How can a small protein grip a surface where oily and charged side chains lie side by side? That was the problem posed by this site on a winged helix-turn-helix transcriptional regulator from Alphaproteobacteria. Its leucines, methionine and phenylalanine sat among arginines and glutamates, which are costly to shield from water without a partner.

The target: MRKSFDRYVADFGVTRSLWSLIAVVARRPGTTQRAIAEALEMSEASAGRLVDRLVAEGLLERREREDDRRARAVYLTPKADPLLEQMANMARQREEWMFRGMTEEELEQLRALLEKLHTNLNPGSMNSSAEAS

The starting binder, 81 residues long: PSSAETRRILRMYFDGLPVVRAFLRGEEPDAADFEALAPYAKSDEALAEFRREYREALAKVSEMSPEERLAKGLDLLRAMQ

The predicted pose of the binder on its target:
Amino acid sequence: MRKSFDRYVADFGVTRSLWSLIAVVARRPGTTQRAIAEALEMSEASAGRLVDRLVAEGLLERREREDDRRARAVYLTPKADPLLEQMANMARQREEWMFRGMTEEELEQLRALLEKLHTNLNPGSMNSSAEAS
Amino acid sequence: PSSAETRRILRMYFDGLPVVRAFLRGEEPDAADFEALAPYAKSDEALAEFRREYREALAKVSEMSPEERLAKGLDLLRAMQ
């Protein structure tokens, strides 16, 4: 998956860093450059250069925040929609590959075995609410 | 759990393998490996807490047996969710 992903993003003229930045903004439209920098563990200056590049390519835009003019909000533009669709397609294909040849019953058995293993290794740390649906 | 929730949990374990493997080796994972876990975090705050707790635990990893490292890595993944 990672090797195929890197080739895919290179074919679209984006690097791994640019891809990750786009994903952060897609999850949190209107986020700040500081928040992006924190999520990607890079300097604000580095995050700013990547945002500047994506703005210049028309994939992102900045808007002034209503509550703090010092912190510009970062959004995806409609020009990014084809890239986002391709990202979603890659994620779906990866899931299909990951679980190929497994029935729903087998998937649930695997989940239960992993939960049991985790419990055996960490008897006091499990959050019971995380198991409720 | 529902079939969709079962698949989500399994994806979390699969997507968390690079982070858990790095912890077993006593290594810092790439930022991309943390970011791959963002869809499974219950909030942005939970993901940030996961990163912080990971690094705090990594600072003590030399004191852990391989079994303790595995247990801690899995516990961190579950707590983020």

All structures and outcomes were computed by a predictive model, and nothing was measured in a lab. Each step edited the binder and was compared with the template, the leading design at that point.

## Step 1: Position 11

With Arg11→Tyr, computed binding went down sharply. From the binder's first helix, the arginine had lain against the target's Glu95, Met98 and Phe99 and formed a salt bridge with Glu95. Tyrosine offered bulk but no positive charge, which may explain why the model could no longer place the binder reliably.

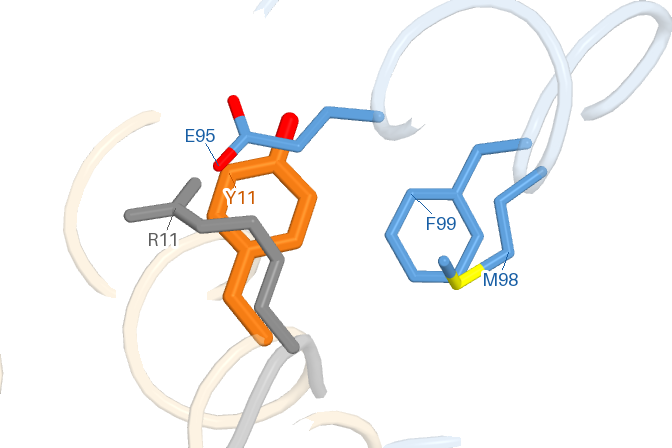
Arg11→Tyr beside Glu95, Met98 and Phe99, with the old side chain gray, the new one orange and target residues blue. Here and below, any dashes link polar atoms that lie close in one sampled model; the text counts only contacts that most of the models share.

## Step 2: Position 71

Ala71→Thr came out behind in the prediction. Both residues, in helix 4, rested against the target's Leu121, so the contacts did not explain the drop. Perhaps a branched side chain fitted this spot less comfortably.

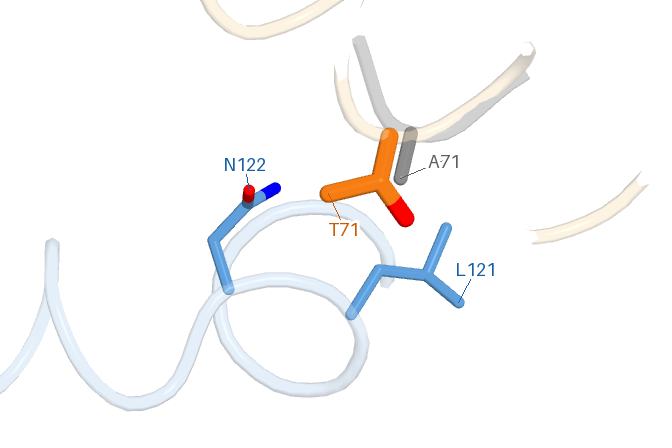
Ala71→Thr near the target's Leu121 and Asn122.

## Step 3: Position 9

Ile9→Ala weakened the modelled interaction. Alanine still reached the target's Arg111, but the binder's Pro1 lost touch with that residue, and Arg11 and Arg51 also lost some packing. The larger isoleucine probably covered the nonpolar stem of Arg111 better.

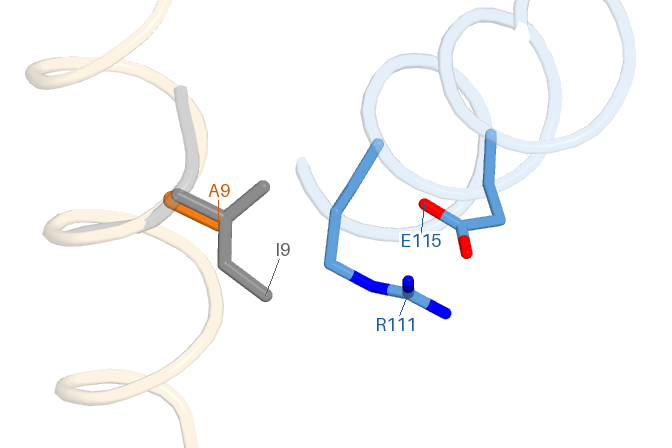
Ile9→Ala with the target's Arg111 and Glu115.

## Step 4: Positions 9, 13, 21 and 75

Ile9→Arg, Tyr13→Phe, Arg21→Ser and Asp75→Glu were together inferior by the score. Position 13 stayed against the target's Leu114, position 21 stayed clear of the interface, and position 75 still only grazed His118. Arg9, however, put a positive charge beside the target's Arg111. Repulsion was a plausible cause, though it was not isolated.

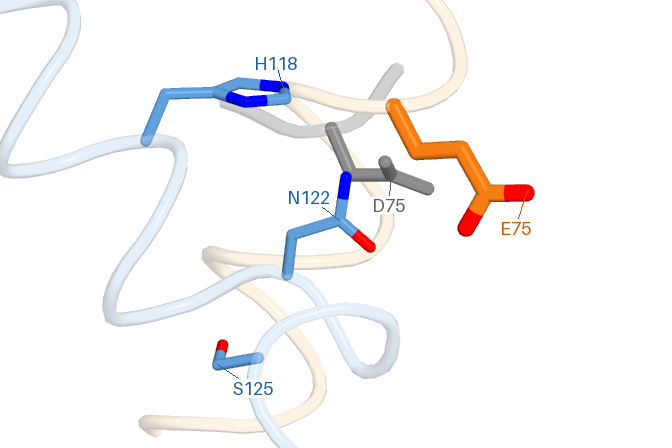
Asp75→Glu near the target's His118, Asn122 and Ser125.

## Step 5: Position 11

Arg11→Pro fell far behind in the prediction, leaving no trustworthy binding arrangement. Like tyrosine, proline could not pair with the target's Glu95. It also lacks the backbone hydrogen that a helix relies on, so it may have distorted helix 1.

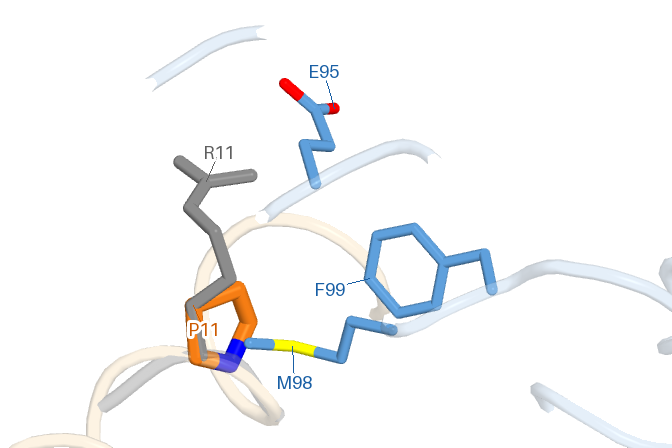
Arg11→Pro beside the target's Glu95, Met98 and Phe99.

## Step 6: Position 14

Phe14→Val raised computed binding, and this design became the template. The ring had leaned on the target's Arg94 and Met98, whereas valine touched only Met98. A lost contact does not explain a gain, but the smaller side chain may have let helix 1 settle more easily.

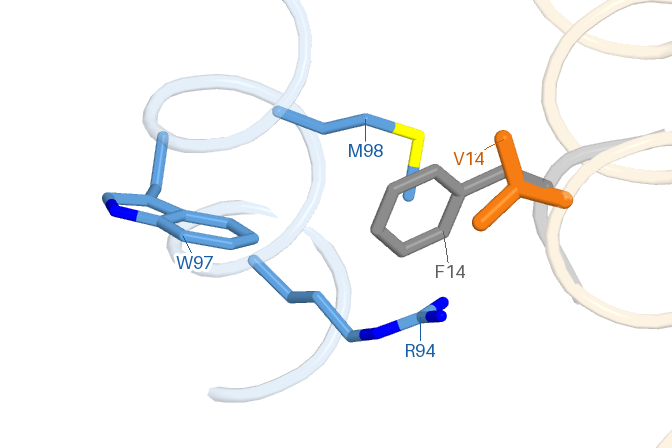
Phe14→Val with the target's Arg94, Trp97 and Met98.

## Step 7: Positions 1, 10, 51 and 70

After Pro1→Asp, Leu10→Met, Arg51→Ile and Leu70→Ile, the modelled interaction was much weaker and the binder's placement uncertain. Leu10 had nestled among the target's Phe99, Leu107, Leu110 and Arg111. Arg51 had bonded to the Ala39 backbone and to Glu41, which isoleucine's side chain cannot do. Pro1 had touched Glu108, an unwelcoming neighbour for aspartate, and Leu70 had touched Leu121. Any of these changes could have contributed.

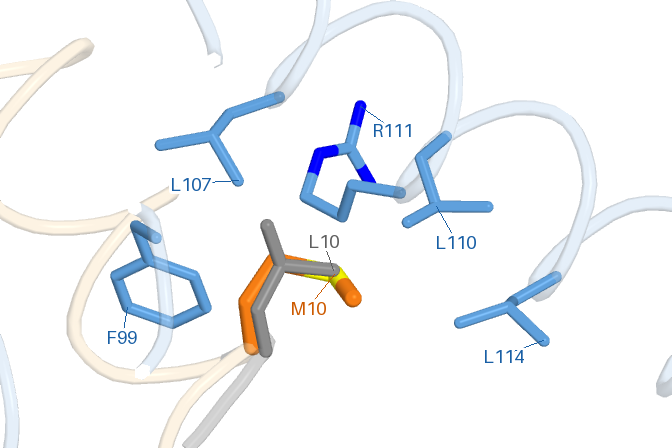
Leu10→Met among the target's Phe99, Leu107, Leu110, Arg111 and Leu114.

## Step 8: Positions 21, 28, 32 and 71

Arg21→Ser, Glu28→Asp, Ala32→Glu and Ala71→Gly came out ahead in the prediction, and all four entered the template. In helix 2, Ala32 had only brushed the target's Arg16. Glu32 lay against Arg16 and Ser20 and hydrogen-bonded to Ser17, while the binder's Asp30 and Asp33 gained salt bridges to Arg16.

The shorter Asp28 no longer crowded the like-charged Glu41 of the target. Gly71 gave up contact with Leu121 but kept a backbone hydrogen bond to Asn122, and Ser21 made no lasting contact. Better charge matching seemed a likely reason, but no single edit could be credited.

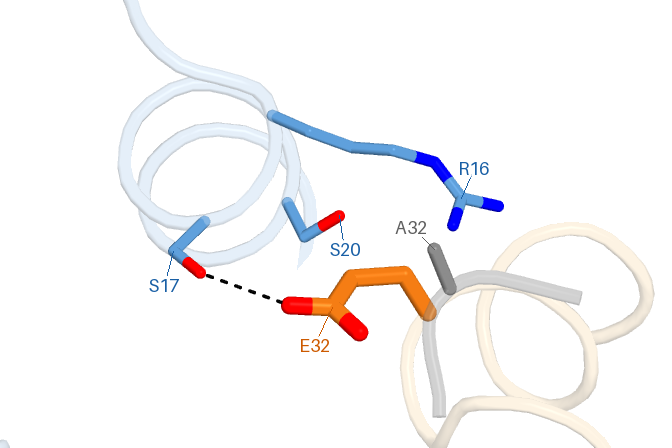
Ala32→Glu beside the target's Arg16, Ser17 and Ser20.

## Step 9: Positions 14, 35, 55 and 78

Computed binding went down with Val14→Leu, Glu35→Gln, Arg55→Met and Arg78→Leu. Leu14 kept the contact with the target's Met98, and Leu78 the one with His118. But the three neutralized positions lost their salt bridges, Glu35 to Arg27, Arg55 to Glu41 and Arg78 to Glu115, which together probably accounted for the decline.

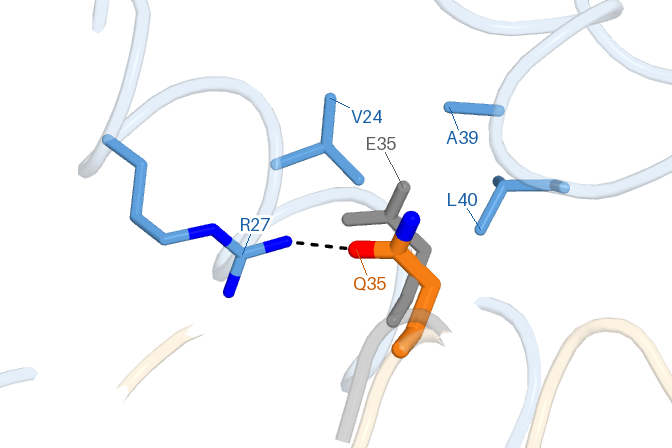
Glu35→Gln near the target's Val24, Arg27, Ala39 and Leu40.

## Step 10: Position 51

Arg51→Lys left the prediction essentially level, so the template kept arginine. From helix 3, lysine still hydrogen-bonded to the backbone of the target's Ala39, although the salt bridge to Glu41 disappeared. That bridge seemed dispensable, perhaps because the binder's Arg55 also paired with Glu41.

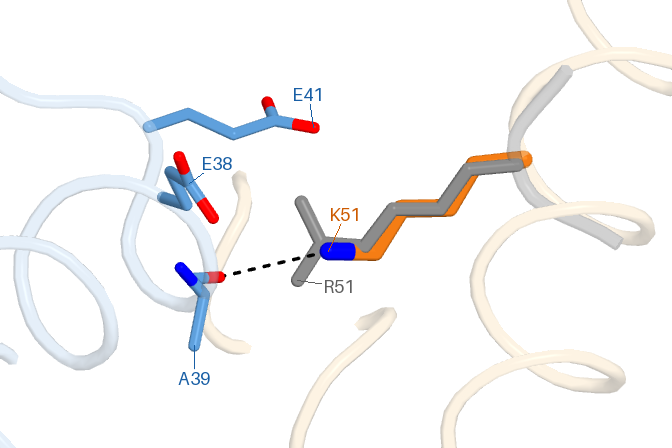
Arg51→Lys with the target's Glu38, Ala39 and Glu41.

## Step 11: Positions 10, 51, 67 and 72

Leu10→Ala, Arg51→Gly, Glu67→Met and Lys72→Leu proved far inferior by the score, and the model found no dependable fit. Glu67 and Lys72 had only skimmed the target's Leu121 and Asn122. The likelier causes were that alanine could not fill Leu10's hydrophobic niche and glycine could not replace Arg51's bond to Ala39.

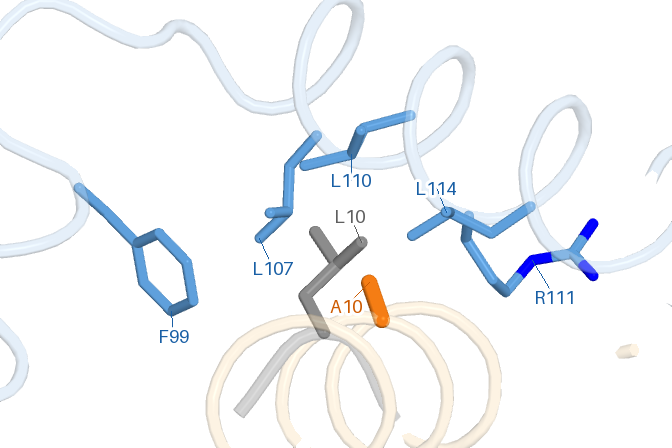
Leu10→Ala among the target's Phe99, Leu107, Leu110, Arg111 and Leu114.

## Step 12: Positions 6, 11, 13 and 15

Thr6→Ser, Arg11→Gly, Tyr13→Trp and Asp15→Glu made the modelled interaction much weaker. Ser6 kept a hydrogen bond to the target's Glu108 but lost threonine's packing against Leu107, Glu108 and Arg111. Trp13 reached His118 as well as Leu114, and Glu15 preserved the bridge to Arg94. Gly11 lost the bridge to Glu95, making it a strong suspect given the earlier edits there.

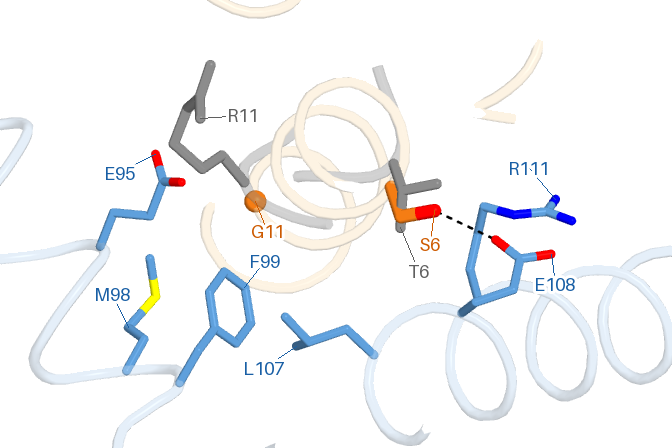
Thr6→Ser and Arg11→Gly with the target's Glu95, Met98, Phe99, Leu107, Glu108 and Arg111.

## Step 13: Position 7

With Arg7→Phe, the design came out behind in the prediction. The ring preserved arginine's contacts with the target's Phe99 and Leu107 but could not form its salt bridges to Glu95 and Glu104. This position apparently needed a charged tip as well as a nonpolar stem.

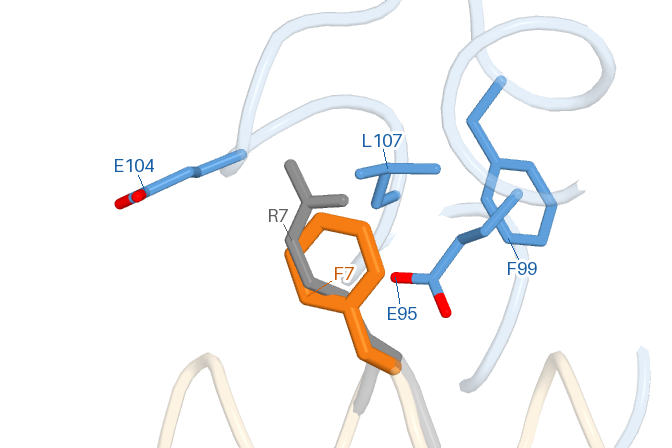
Arg7→Phe beside the target's Glu95, Phe99, Glu104 and Leu107.

## Step 14: Positions 1, 12, 74 and 76

Pro1→His, Met12→Ala, Leu74→Val and Leu76→Ala sent computed binding steeply down. His1 kept the target's Arg111 but lost Glu108, Val74 still met His118, and the binder's Asp33 lost its bridge to Arg16. These changes hardly explained so large a fall. Met12 and Leu76 had no stable target contacts, so trimming them may have loosened the binder's own fold.

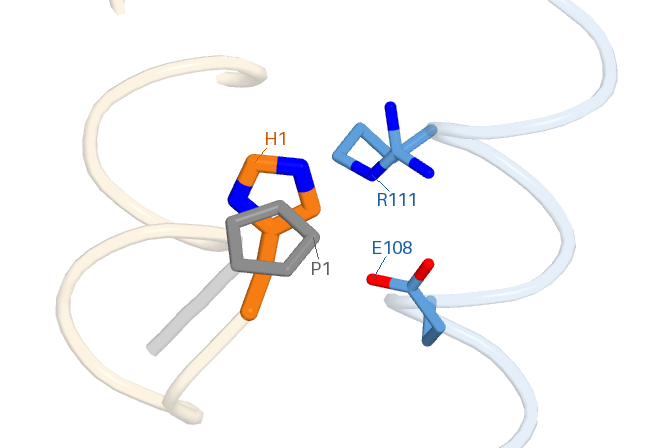
Pro1→His near the target's Glu108 and Arg111.

## Step 15: Position 72

Lys72→Phe was about even by the score and was not adopted. Both side chains only grazed the target's Asn122, so the ring evidently found little surface to bury.

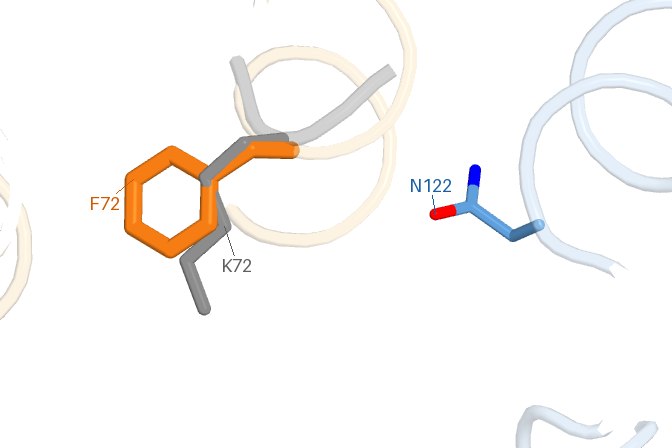
Lys72→Phe beside the target's Asn122.

## Step 16: Positions 51, 55, 71 and 74

Arg51→Ile, Arg55→Tyr, Gly71→Ser and Leu74→Thr came out far behind in the prediction. The binder shifted, with Ile51 now against the target's Phe12. Both salt bridges to Glu41 vanished, as did the hydrogen bonds to Ala39 and Asn122, and Thr74 made only glancing contact with His118. Removing both arginines may have released helix 3, though the edits could not be separated.

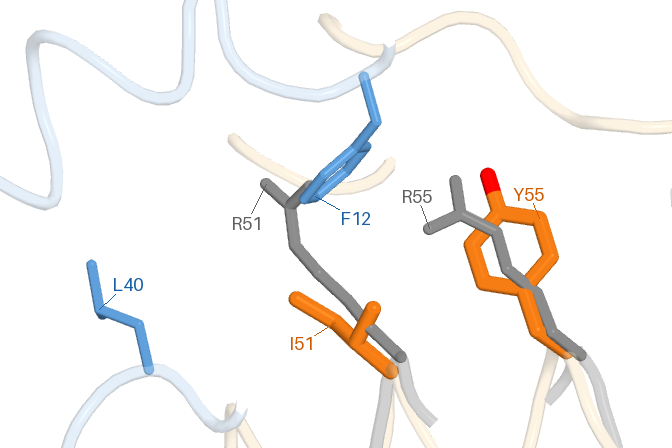
Arg51→Ile and Arg55→Tyr near the target's Phe12 and Leu40, with the old binder laid onto the new pose.

## What the target wanted

The best design was the template from step 8, carrying Phe14→Val, Arg21→Ser, Glu28→Asp, Ala32→Glu and Ala71→Gly. Its interface was modelled with confidence, and its predicted binding was far stronger than at the start.

Its sequence: PSSAETRRILRMYVDGLPVVSAFLRGEDPDAEDFEALAPYAKSDEALAEFRREYREALAKVSEMSPEERLGKGLDLLRAMQ

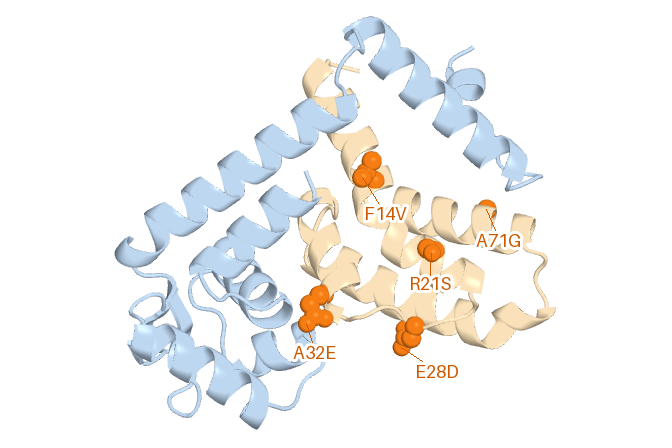
The final complex, with the target pale blue, the binder pale orange and side chains that differ from the start as orange spheres.

Single edits gave the clearest lessons. In the binder's first helix, the predictions favored arginines at 7 and 11 facing the target's Glu95, with Arg7 also reaching Glu104. They preferred isoleucine to alanine at 9 and valine to phenylalanine at 14. Elsewhere, position 51 accepted arginine or lysine as a donor to the target's Ala39 backbone, and 71 did better with alanine than threonine.

Grouped edits suggested, less firmly, keeping Leu10 in its hydrophobic niche, acidic residues at 30, 32 and 33 around the target's Arg16, and Glu35, Arg55 and Arg78 opposite their charged partners. The predictions argued against trading salt bridges for hydrophobic bulk, placing like charges together, putting proline within helix 1, or trimming nonpolar residues that might support the fold.